A methionine on a helix of the anti-sigma factor antagonist offers a binder a flexible, nonpolar side chain to gather around. The rest of the site on this target includes more helical surface and a loop bearing a tyrosine. The binder is a miniprotein of 91 residues that faces the site with its β-strands.

Target sequence: MEKYEIHSVGSVLDSNTSGDEQAKIVALIEQGHSVALDLSGCSYVSSAGLRVMLYAFKLAKAKSRDVCLVGVSQEVKDVMHMTGFDKFFRFYQTLDELSQP

Starting binder sequence: RTVRLKWRDENHTVRLAVTLTDEWVIIAAIVYDASGDVIWFLVERYPRGSLTAEQIAEKGVAAFRRGMPGEPRLERILRGLLREALKRVAQ

All structures and binding outcomes here are computational estimates, with no measurement behind them. At the start, binder Ala17 on strand 2 and Ala28 on strand 3 lie against that methionine, Met82, while binder Ile30 meets target Thr83. On strand 4, Phe41, Val43 and Arg45 run along the target between Tyr44 and Arg51. Each step mutates the best design so far, and its mutations carry forward only if the variant scores above that design.

The first step is F41W. Binder Phe41 sits among target Ser47, Leu50, Arg51 and Phe85. The variant scores below the starting design and cannot be placed on the target with confidence. The double ring of tryptophan may be too large for this space.

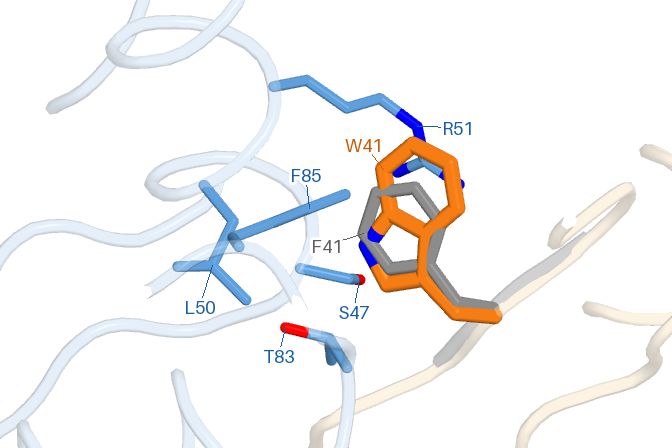
F41W beside target Ser47, Leu50, Arg51 and Phe85, with the old side chain gray, the new one orange and target residues blue. Only one of the repeated predictions is pictured each time, with dashes for its possible hydrogen bonds; the text goes by what most predictions agree on, which may be fewer bonds.

Step 2 is A29M/V43L. Binder Ala29 has no lasting contact, whereas Val43 touches target Tyr44, Ser46, Ser47 and Val79. The variant scores about level with the start, which is retained. Met29 makes no steady contact either, and Leu43 keeps a main-chain hydrogen bond with target Ser47 but stops packing against Tyr44 and Ser46. A slightly longer aliphatic side chain seems tolerable here.

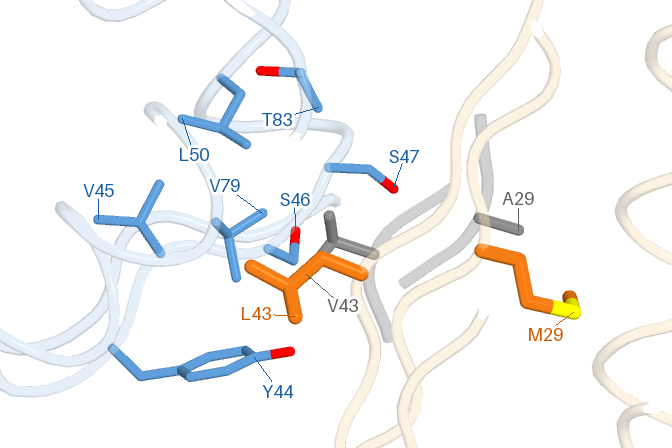
A29M/V43L, with target Tyr44, Ser46, Ser47 and Val79.

In L16Y/A28V, both binder positions are near target Met82: Leu16 grazes it and Ala28 rests against it. This pair scores above the start and becomes the best design so far. Tyr16 has no steady contact, while Val28 stays against the methionine and binder Ala17 loses touch with it. Valine may fit the methionine more snugly, although this step cannot separate the two mutations.

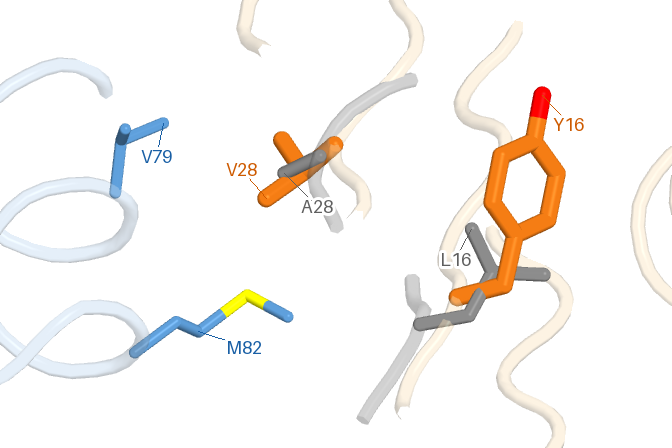
L16Y/A28V, with target Val79 and Met82.

Step 4, L42F/V43Y, changes neighbors on strand 4. Binder Leu42 only brushes target Ser47, while Val43 hydrogen-bonds to it and contacts Ser46 and Val79. The result scores below the best design so far, with no reliable binding arrangement. A ring at position 43 might crowd the strand away from the target.

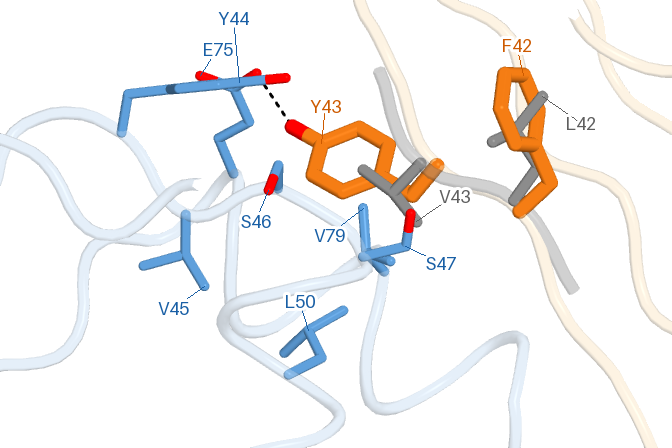
L42F/V43Y near target Tyr44, Ser46, Ser47 and Val79.

Next comes I30K/R45K. Binder Ile30 lies against target Met82 and Thr83, and Arg45 meets target Tyr44 through packing and a backbone hydrogen bond. The double mutant scores far below the best design so far, and its placement is uncertain. Burying a charge beside the methionine could be costly, as could losing arginine's flat guanidinium group.

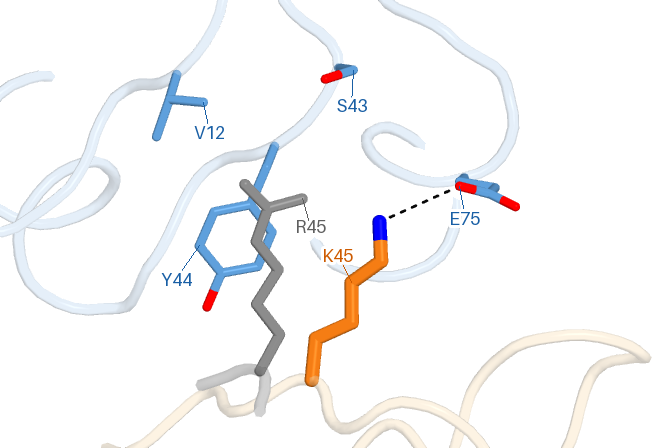
The R45K mutation of this pair, with target Val12, Tyr44 and Glu75.

Step 6, Y32R, replaces a strand 3 tyrosine that hydrogen-bonds to the backbone of target Met82. It scores above the best design so far and is kept, joining L16Y/A28V. Arg32 bonds to the same backbone. Arginine is a good donor to carbonyl oxygens, but the contacts alone do not explain the gain.

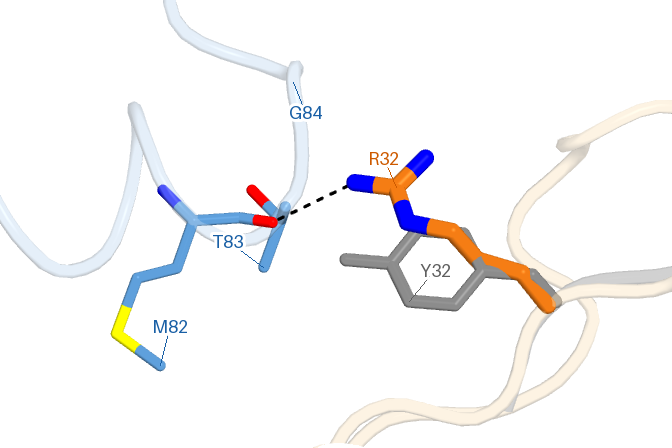
Y32R beside target Met82, Thr83 and Gly84.

F41V/L42Y alters binder Phe41, lodged among target Ser47, Leu50, Arg51 and Phe85, and Leu42, at the fringe of Ser47. This variant scores below the best design so far. Val41 reaches only target Thr83 and Phe85, and Tyr42 remains peripheral. The likeliest cause is that valine leaves part of the ring's space empty.

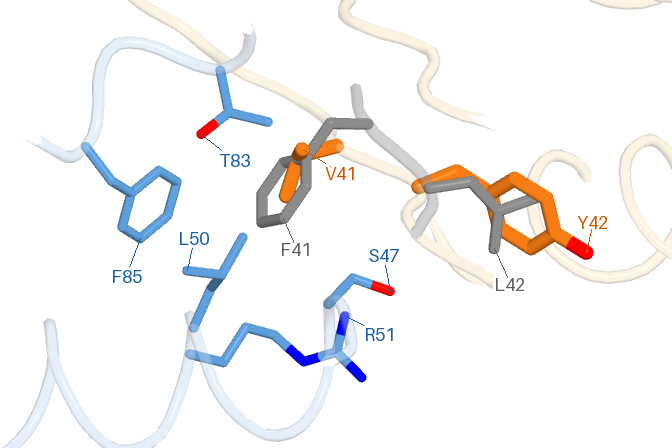
F41V/L42Y, with target Ser47, Leu50, Thr83 and Phe85.

Step 8 is V43Y/R45V. Both original binder residues make backbone hydrogen bonds to target Tyr44, and Val43 also pairs with the main chain of target Ser47. The variant scores far below the best design so far, and no dependable complex emerges. Added bulk at one position, lost reach at the other, or both may unseat strand 4.

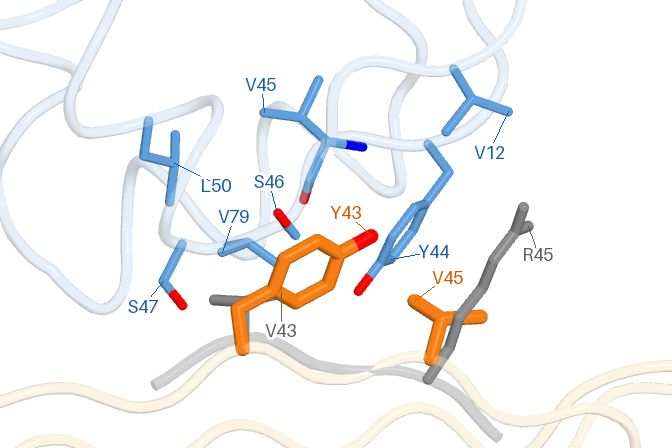
V43Y/R45V laid onto the earlier design's pose, with target Val12, Tyr44, Ser47 and Val79.

R48K changes a binder loop residue that has no steady contact with the target. It scores about the same as the best design so far and is not adopted. Lys48 is equally detached, so exchanging one positive side chain for another probably leaves the interface undisturbed.

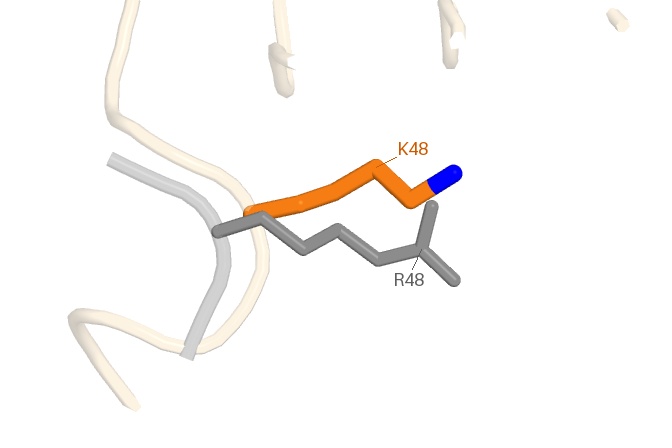
R48K, with no target residue close enough to draw.

Step 10, R45M, mutates only the binder arginine that lies against target Tyr44. It scores far below the best design so far. Met45 still touches the tyrosine, but the binder shifts, bringing its Trp24 onto that ring and drawing Ile30 off target Met82. A long nonpolar chain apparently cannot stand in for arginine, which suggests a role for the guanidinium group.

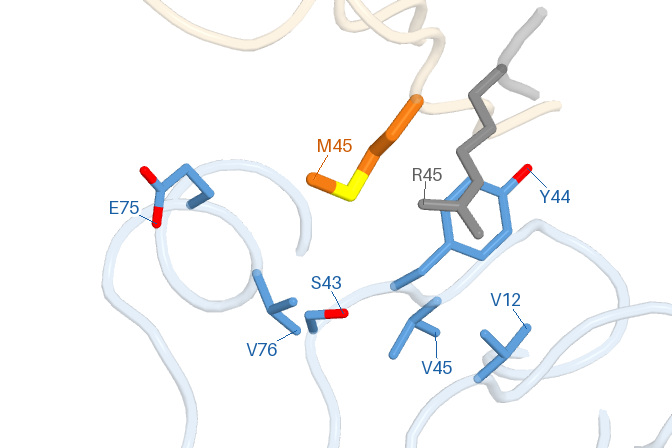
R45M near target Val12, Tyr44 and Glu75.

I30A trims the binder isoleucine resting on target Met82 and Thr83. The variant scores above the best design so far and takes its place. Ala30 hardly reaches the methionine, but binder Arg32 gains a hydrogen bond to the backbone of target His81, and binder Val43 packs against Tyr44. Removing bulk may let the sheet settle better, even though Arg32 now approaches the like charge of target Lys87.

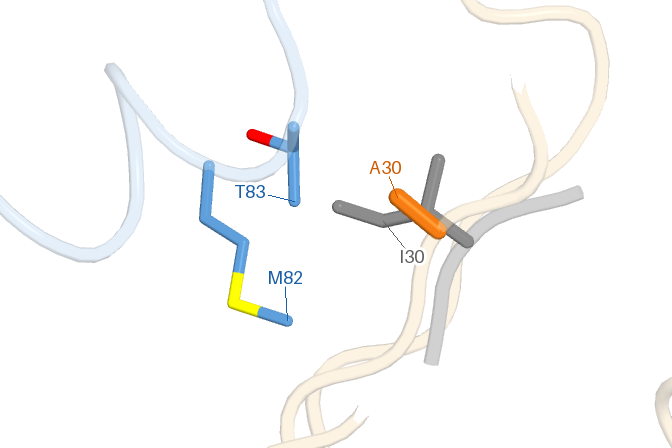
I30A beside target Met82 and Thr83.

In step 12, R45Y puts a ring where the binder arginine meets target Tyr44. This scores far below the best design so far. Tyr45 packs against the target tyrosine without the backbone hydrogen bond, and binder Arg32 loses its bond to target His81. Aromatic contact alone seems insufficient to hold the arrangement.

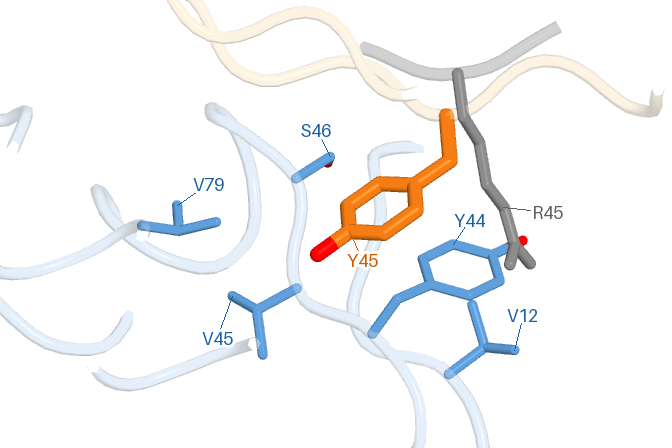
R45Y, with target Val12, Tyr44 and Val79.

R15N/R45Y combines that replacement opposite target Tyr44 with a change at binder Arg15, which skims target Met82. The pair also scores far below the best design so far. Asn15 has no steady contact, and the hydrogen bonds to target Tyr44 and His81 again disappear. Given the previous step, R45Y is probably enough to explain the drop.

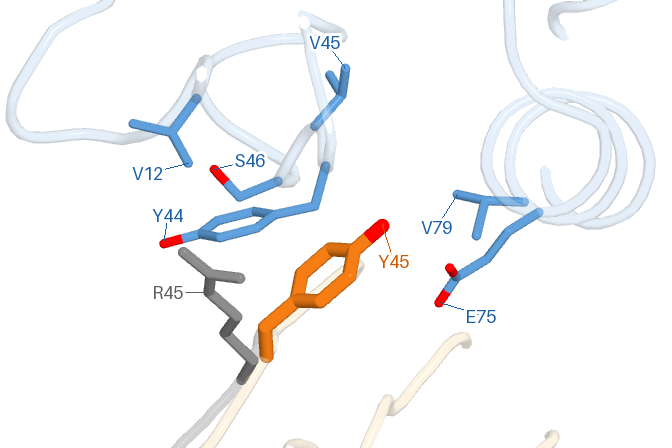
The R45Y mutation of this pair, with target Val12, Tyr44, Glu75 and Val79.

Step 14, V28A, returns the binder valine against target Met82 to its starting identity. The reversion scores below the best design so far. Ala28 still contacts the methionine, but presumably covers it less fully with two fewer methyl groups. This single mutation supports a contribution from Val28 in step 3.

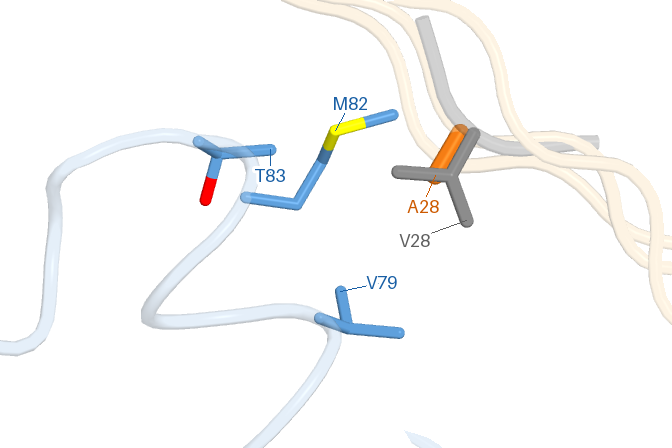
V28A near target Val79, Met82 and Thr83.

L42F/V43F replaces binder Leu42, marginally in contact with target Ser47, and Val43, which bonds to that serine and nestles against Tyr44, Ser46 and Val79. The variant scores far below the best design so far and has no trustworthy placement. Every ring tried at position 43 accompanies a loss, which suggests crowding, though each comes with a second mutation.

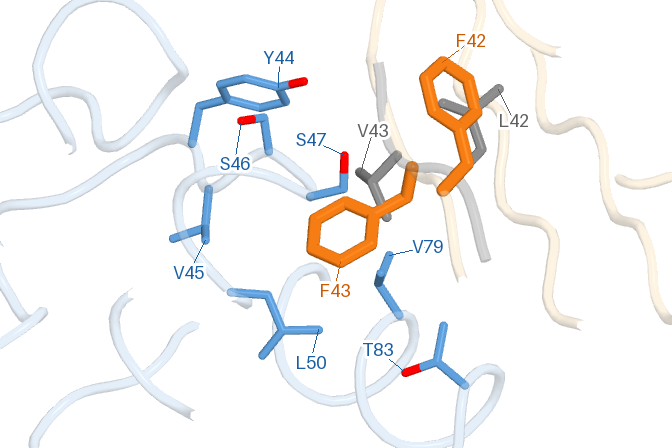
L42F/V43F, with target Tyr44, Ser46, Ser47 and Val79.

Step 16 is Y16W, at a strand 2 position that now lightly touches target Met82. It scores roughly even with the best design so far, so Tyr16 stays. Trp16 is just as peripheral, which may be why the larger ring matters little, although binder Arg32 loses its bond to target His81.

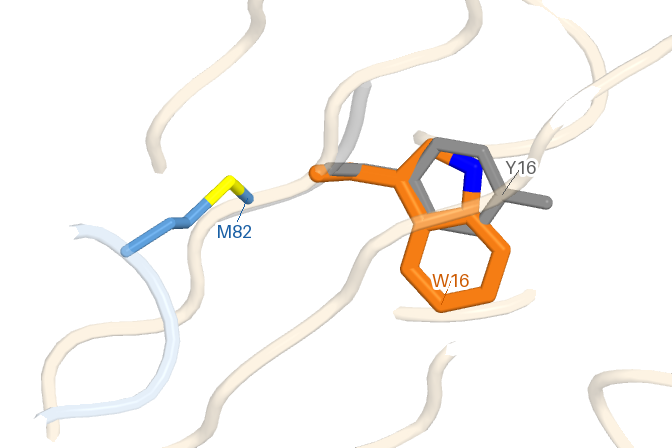
Y16W and target Met82.

R45W exchanges the binder arginine on target Tyr44 for the largest aromatic side chain. The mutant scores far below the best design so far. Trp45 spreads over target Tyr44, Val45, Glu75, Val76 and Val79 and hydrogen-bonds to the backbone of Val45, yet the bonds to target Tyr44 and His81 are gone. Broader contact apparently does not replace the geometry or charge that arginine supplies.

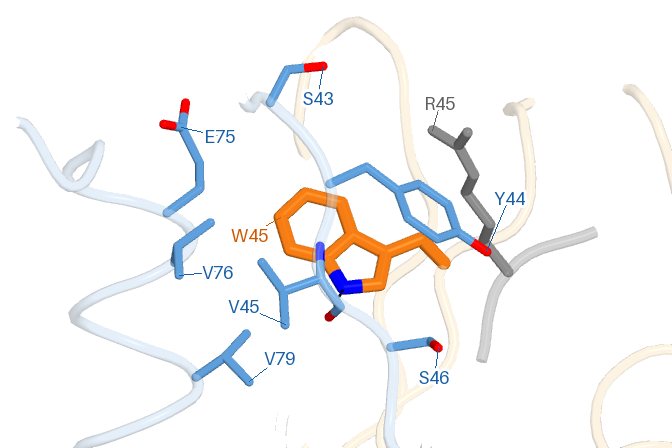
R45W among target Tyr44, Val45, Glu75, Val76 and Val79.

Step 18 applies R45M to the design that now carries Ala30, where binder Arg45 still packs and bonds with target Tyr44. It scores far below the best design so far, this time without a credible docked structure. The preference for arginine thus seems to hold with either residue at position 30.

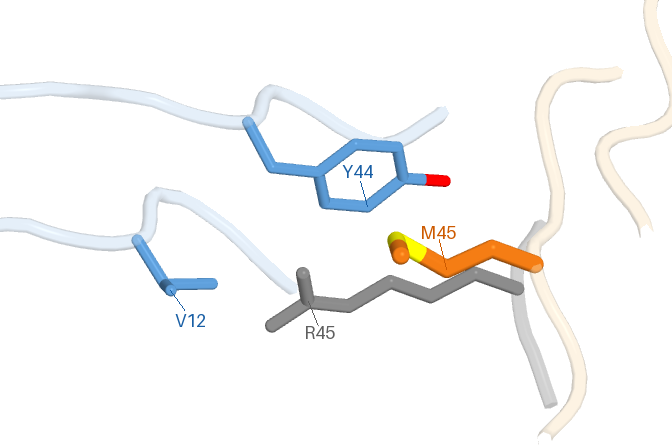
R45M beside target Val12 and Tyr44.

In Y16V/F41Y, binder Tyr16 starts at the edge of target Met82, and Phe41 among target Ser47, Leu50, Arg51, Thr83 and Phe85. The pair scores above the best design so far and is kept. Val16 remains peripheral, and Tyr41 retains the ring's contacts except Arg51. Elsewhere, binder Arg4 forms a salt bridge with target Asp78, and binder Arg32 is no longer close to target Lys87. Better charge pairing may explain the gain, but neither mutation can be credited alone.

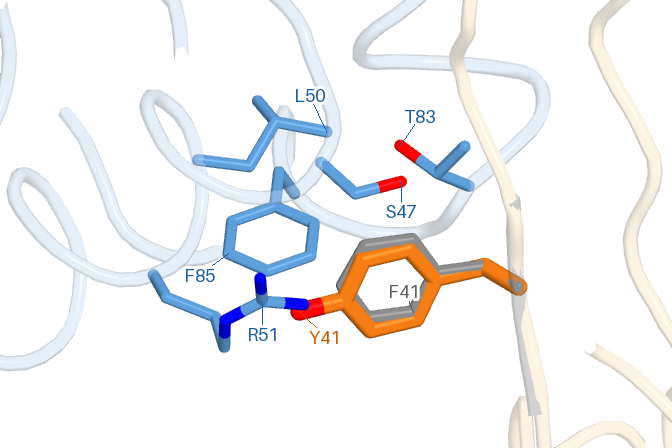
The F41Y mutation of this pair, with target Ser47, Leu50, Thr83 and Phe85.

This variant is the best overall. It differs from the start by L16V/A28V/I30A/Y32R/F41Y, scores far above it in predicted binding, and has a confidently modelled interface.

Final binder sequence: RTVRLKWRDENHTVRVAVTLTDEWVIIVAAVRDASGDVIWYLVERYPRGSLTAEQIAEKGVAAFRRGMPGEPRLERILRGLLREALKRVAQ

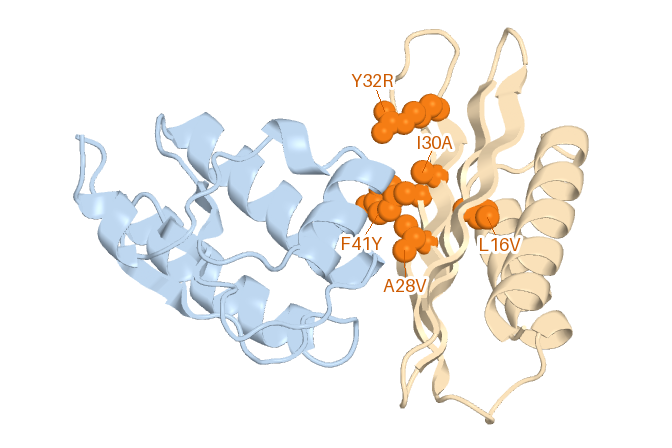
The whole final complex, with the target pale blue, the binder pale orange and side chains that differ from the start as orange spheres.

Against this target, the predictions favor an interface carried by binder positions 41, 43 and 45. Position 41 suits a single aromatic ring, phenylalanine or tyrosine, against target Leu50 and Phe85. Position 43 suits a modest aliphatic residue, valine or leucine, whose main chain pairs with target Ser47. Position 45 calls for arginine against target Tyr44 and Val12, since every variant lacking it scores far lower.

Around target Met82, the predictions favor a graded fit, with valine at binder position 28 and alanine at 30. Polar contacts complete the site: binder Arg32 reaches the backbone of target His81, and binder Arg4 pairs with target Asp78. The changes to avoid are any of the tested replacements for Arg45 and tryptophan at 41, and, on the weaker evidence of paired mutations, valine at 41, rings at 43 and lysine at 30.